# Editing a nanobody against a bacterial bAvd-like protein

The target was a bacterial bAvd-like domain-containing protein: MASPNQYPLYEHWYKTMNWLLDRCDRMPKHLRFTVSGRMVTMSTDIAELLLEAIYSRDKLPKLQAINLQLEKLRLYCRLCKDRNYFTLTQYEYISREINEAGKMCGGWMKNHSAE

The starting binder was a 117-residue nanobody: QVQLQESGGGLVQPGGSLRLSCAASGSTFSDLYLGWYRQAPGKQRELVAAISTFGSTIYADSVKGRFTISRDNAKNTVYLQMNSLKPEDTAVYYCTAFDLESGKRYWGQGTQVTVSS

Predicted starting complex, target first:
Amino acid sequence: MASPNQYPLYEHWYKTMNWLLDRCDRMPKHLRFTVSGRMVTMSTDIAELLLEAIYSRDKLPKLQAINLQLEKLRLYCRLCKDRNYFTLTQYEYISREINEAGKMCGGWMKNHSAE
Amino acid sequence: QVQLQESGGGLVQPGGSLRLSCAASGSTFSDLYLGWYRQAPGKQRELVAAISTFGSTIYADSVKGRFTISRDNAKNTVYLQMNSLKPEDTAVYYCTAFDLESGKRYWGQGTQVTVSS
């Protein structure tokens, strides 16, 4: 059984998740129980779903759940941009990382039965 | 499908530098998530560095600050610049690509790097 670091999407998300957690730590403290707390949860849920997909024979439900969580995270990232919790540069960076993760997830779904 | 050919390995003294190259063919290079792994004798293959389709990079802790991954989409090539080499870096280095369009992963045949006095 290959370790998680053998999966490009897992390694990519681990980096992205760390960036998001760092950004959330720097957001106004009153957001910890709302916006930033939700983003932390979604980010870590994706990491957990990736582990579940790696160790599951039927990976498709896990990969589909990751796609949904990525869409939700896009919503919160846009909200952070619109409220100036993210700079435009930060928003552009995280948007590219989320899109990359989505493309990798999509590619994995196309080829999951070959794994 | 995707073919990967590594080059640039060799024997180098501790503290020296090498630049590995990996030429890719058979797919749209800009769709490839690229990386370098290494395997020392008797050890598991381990991630060294990876680079996303838009240039975002990942490094193993053991090589941070010494190694640099880069990509040149015009030349269909990914590079690993290895500086301040140590005997512990001795391994076969493998180029890998994950094709975002097909979802398939490809490996090169590997190039030997030996760091010894």

The site was almost entirely helical, spanning target residues N5 to K15 and Y93 to N111. It mixed charged residues such as E11, K15, E97 and E100 with the nonpolar P8 and M104.

All structures and binding effects here were computed, not measured. Numbering is sequential along each chain, not by an antibody scheme. Each mutant was compared with the template, the best design up to that point.

## T53I and K104L

T53I with K104L ranked far lower than the template, with no reliable pose. In CDR2, T53 had hydrogen-bonded to target E100 through both backbone and side chain, while K104 in CDR3 only grazed target N111. Isoleucine has no hydroxyl to offer a carboxylate, a plausible cost, though the edits were not separated.

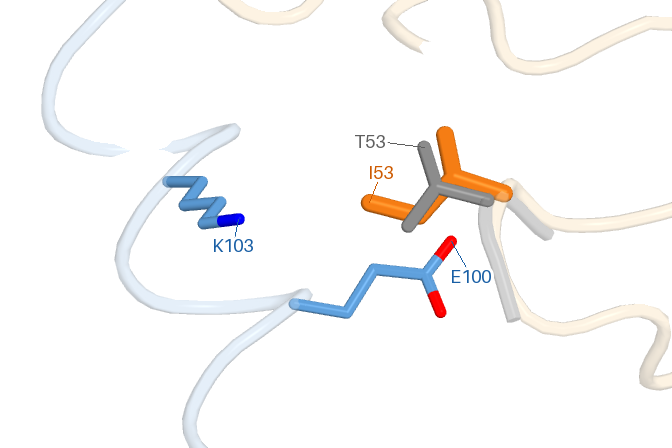
T53I near target E100 and K103, with the old side chain gray, the new one orange and target residues blue. Only one of the repeated predictions is pictured each time, with dashes for its possible hydrogen bonds; the description keeps to bonds found in a majority of the models.

## F54E

F54E scored far below the template. The CDR2 phenylalanine had lain against target R96, E97 and E100, and no dependable pose emerged without it. Glutamate gave up a broad, flat surface and may also have been repelled by the two acids.

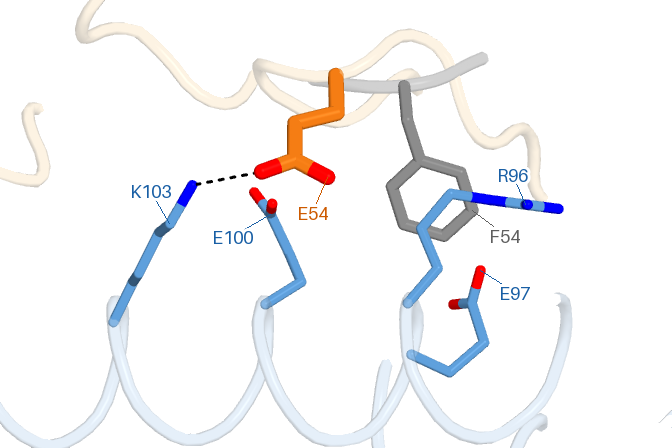
F54E beside target R96, E97, E100 and K103.

## F98M and K104E

Predicted affinity was much lower for F98M with K104E. F98 in CDR3 had rested on target P8 and M104, and the mutant could not be placed with confidence. Either swapping a rigid ring for a flexible chain or reversing the charge at binder position 104 could have been responsible.

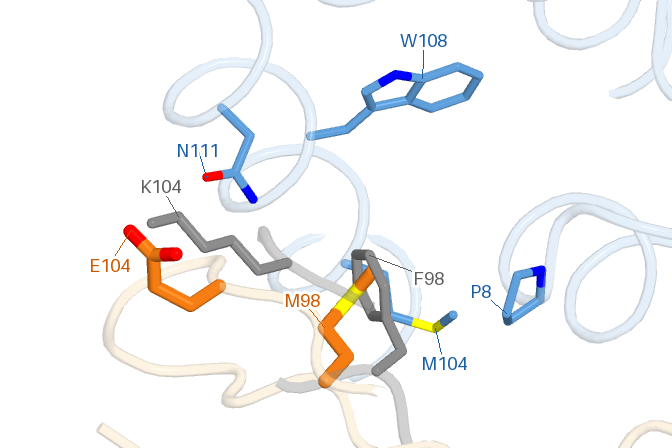
F98M and K104E with target P8, M104, W108 and N111.

## S102G and K104Q

S102G with K104Q came out far behind in the prediction, without a convincing pose. Both original CDR3 residues had only skimmed the target, S102 at G107, K110 and N111, and K104 at N111. Such slight contacts do not explain the loss, which might reflect altered loop shape.

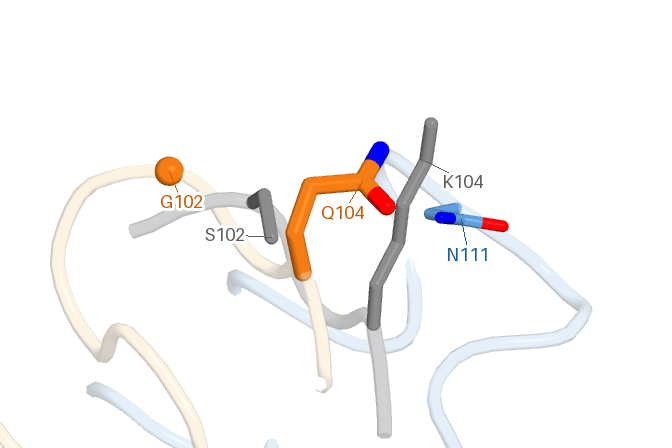
S102G and K104Q near target N111.

## S52N

S52N ranked lower. Like the serine, this CDR2 asparagine sat against target E100, and it added a hydrogen bond to E97. However, binder F54 lost its packing on E100, so the new bond may have come at a neighbor's expense.

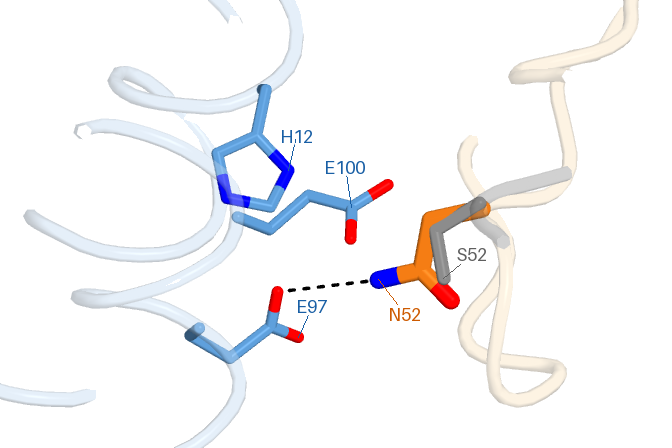
S52N among target H12, E97 and E100.

## F54R

F54R was predicted to be strongly deleterious. Arginine might seem suited to target E97 and E100, but the ring's packing on those residues and R96 gave way to an uncertain pose. With both charges faring badly, the ring itself probably mattered.

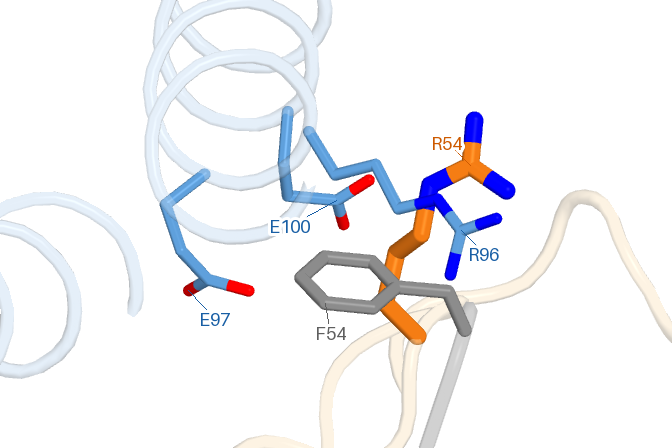
F54R facing target R96, E97 and E100.

## I58N

I58N scored above the template and replaced it. The CDR2 isoleucine had packed against target E11 and K15. Asparagine kept the K15 contact and hydrogen-bonded to the E11 backbone, although binder E101 lost a backbone bond to target K110. A small amide plausibly suited this polar patch better than a hydrocarbon.

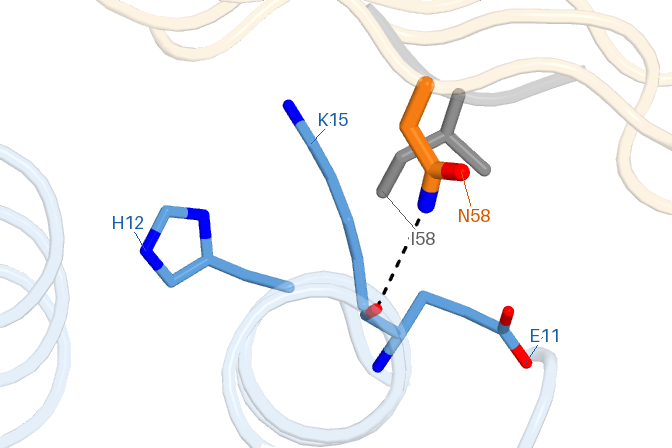
I58N alongside target E11, H12 and K15.

## S52K and G103Y

S52K with G103Y was predicted to be roughly neutral and was not kept. K52 traded packing on target E100 for a hydrogen bond to H12. In CDR3, where glycine had hardly reached the target, Y103 lay against P8, L9, M104, G107 and W108 and bonded to the L9 backbone.

The pose shifted. Gains included a salt bridge from binder D31 to target K103, but binder Y33 left target P8 and H12, and framework Y37 lost its bond to target N5. Gains and losses apparently canceled.

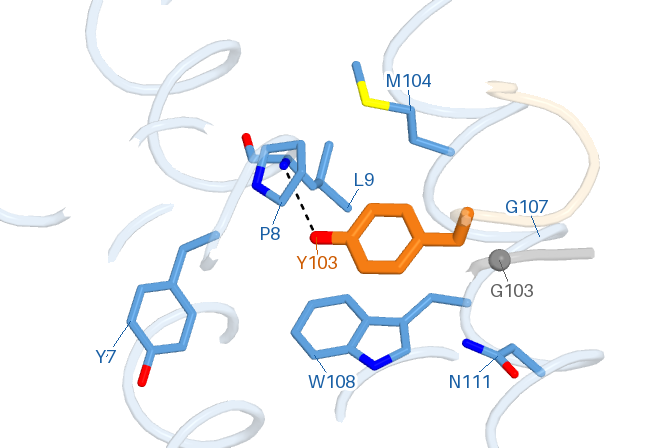
G103Y with target Y7, P8, L9, M104, G107, W108 and N111.

## S52T and S102T

Predicted affinity was higher for S52T with S102T, and both edits were carried forward. T52 still packed on target E100, and T102 still just brushed G107 and N111. Elsewhere, binder Y37 gained a hydrogen bond to target E11, while binder Y33 lost one to H12. Threonine's branching may have steadied the loops, but neither edit can be credited alone.

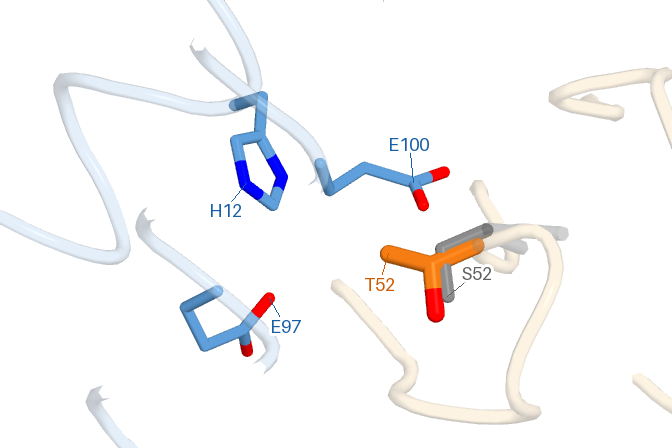
S52T next to target H12, E97 and E100.

## F54N

F54N ranked far below the template. Where phenylalanine had covered target R96, E97 and E100, asparagine yielded no trustworthy pose. A neutral polar group was no better a substitute than a charged one, again suggesting a need for broad ring packing.

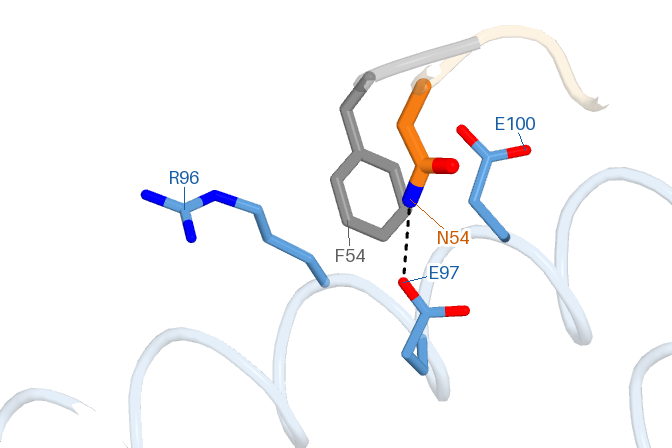
F54N by target R96, E97 and E100.

## F98Y

F98Y came out ahead in the prediction and became the template. Tyrosine preserved the packing on target P8 and M104 and added hydrogen bonds to the backbone of M104 and W108. Binder Y33 also gained packing on target E11. The hydroxyl likely helped by finding polar partners without sacrificing the ring.

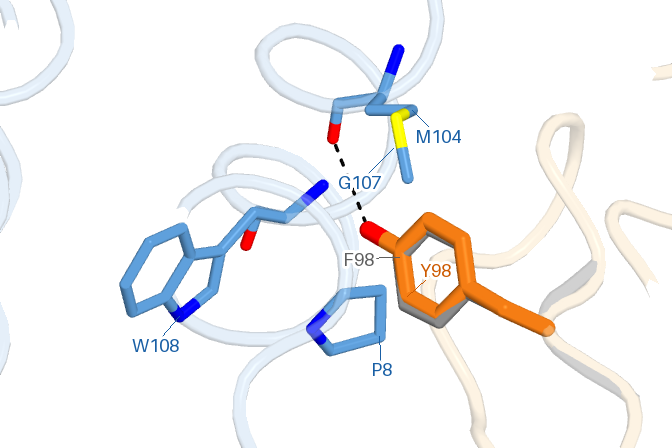
F98Y against target P8, M104, G107 and W108.

## Y33L

With Y33L, predicted affinity was far lower. This CDR1 tyrosine had bridged both stretches of the site, touching target P8, E11, H12 and M104 and hydrogen-bonding to E11. Leucine gave no well-defined pose, probably because it lacked both the reach and the hydroxyl.

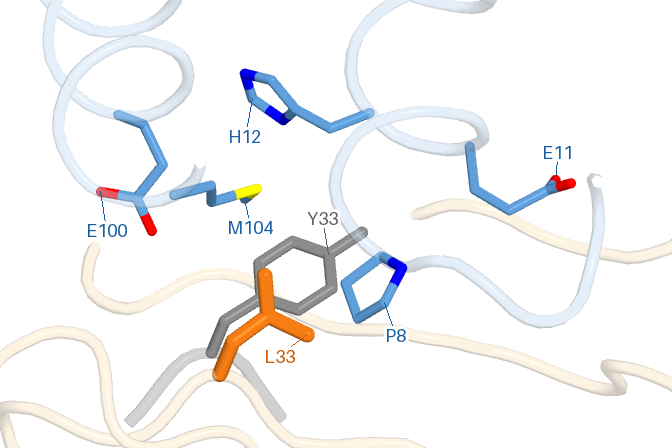
Y33L amid target P8, E11, H12, E100 and M104.

## T53V and N58I

T53V with N58I scored far below the template, and the pose became unreliable. N58 had leaned on target K15, and T53 had been hydrogen-bonded to target E100. Since the starting design accommodated I58, suspicion falls on valine, which mimics threonine's shape without its hydroxyl. The pairing leaves that unproven.

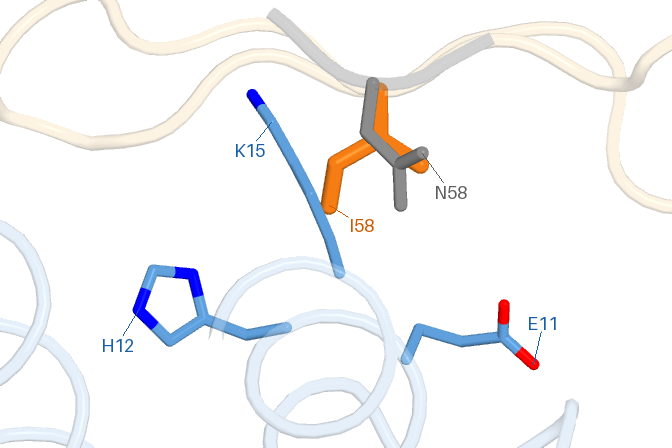
N58I near target E11, H12 and K15.

## R105G

R105G ranked about level with the template, which stayed in place. The CDR3 arginine had bonded to the backbone of target Q6, packed on P8 and formed a salt bridge with E11. Glycine made no lasting contact. Binder Y33 and Y37 also lost their bonds to E11, while Y33 gained packing on target E100. The contacts do not explain why so much loss cost so little.

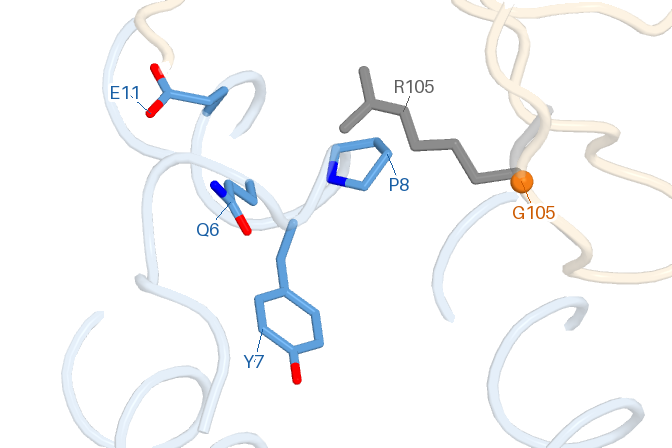
R105G with target Q6, Y7, P8 and E11.

## G103S

G103S was predicted to be deleterious. The glycine backbone had bonded to target N111, whereas serine packed on G107 and bonded to the backbone of G107 and W108. Meanwhile, binder Y98 lost both its bonds to the target backbone. In this template, serine may have competed with Y98 for the same stretch of helix.

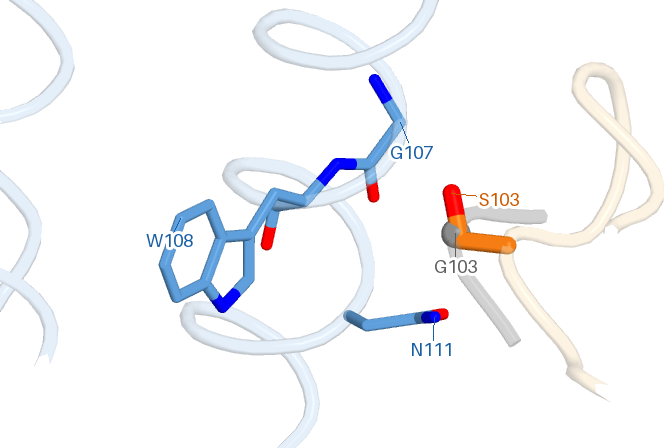
G103S beside target G107, W108 and N111.

## N58D and T102V

N58D with T102V came out far behind in the prediction. D58 still lay against target K15, V102 still grazed G107 and N111, and binder Y33 lost its packing on target E11. These small changes do not account for the drop. Repulsion between the aspartate and E11 is possible, but valine may also have contributed.

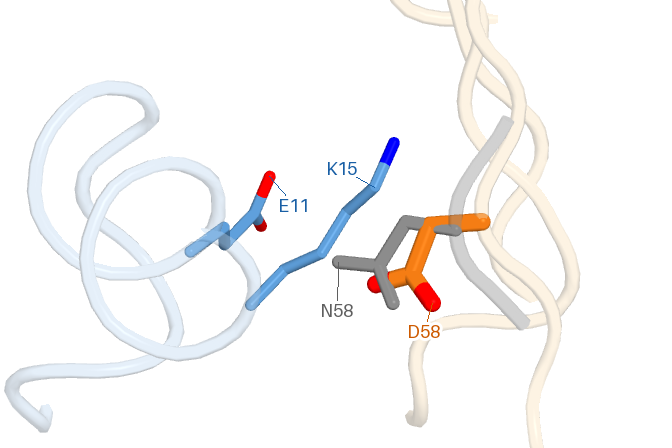
N58D with target E11 and K15.

## The final design

The best design carried S52T, I58N, F98Y and S102T. It ranked far higher than the start and had a confidently predicted interface.

Its sequence was: QVQLQESGGGLVQPGGSLRLSCAASGSTFSDLYLGWYRQAPGKQRELVAAITTFGSTNYADSVKGRFTISRDNAKNTVYLQMNSLKPEDTAVYYCTAYDLETGKRYWGQGTQVTVSS

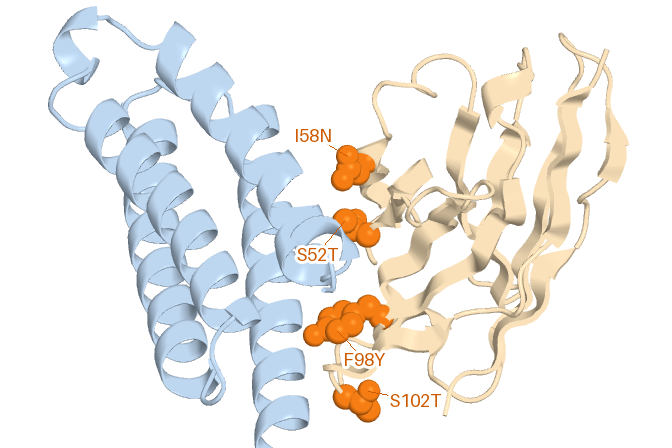
The final complex, with the target pale blue, the binder pale orange and the changed side chains as orange spheres.

## What this target wants

The predictions favor an interface built on three binder rings: Y33 spanning target P8, E11, H12 and M104; F54 over R96, E97 and E100; and Y98 on P8 and M104, with its hydroxyl reaching the helix backbone.

Around them, they favor neutral polar side chains: asparagine at binder position 58 beside target K15 and, judging from paired edits, threonine at 53 facing target E100 and at 52 and 102. Glycine at binder position 103 left Y98's bonds intact, while R105 appeared dispensable.

The predictions argue against charged or small polar residues at binder position 54, leucine at 33, and additions that disturb neighboring contacts, as S52N and G103S did. Hydrophobic replacements at 53, aspartate at 58 and changes to binder K104 also warrant caution, though each was tested only alongside another edit.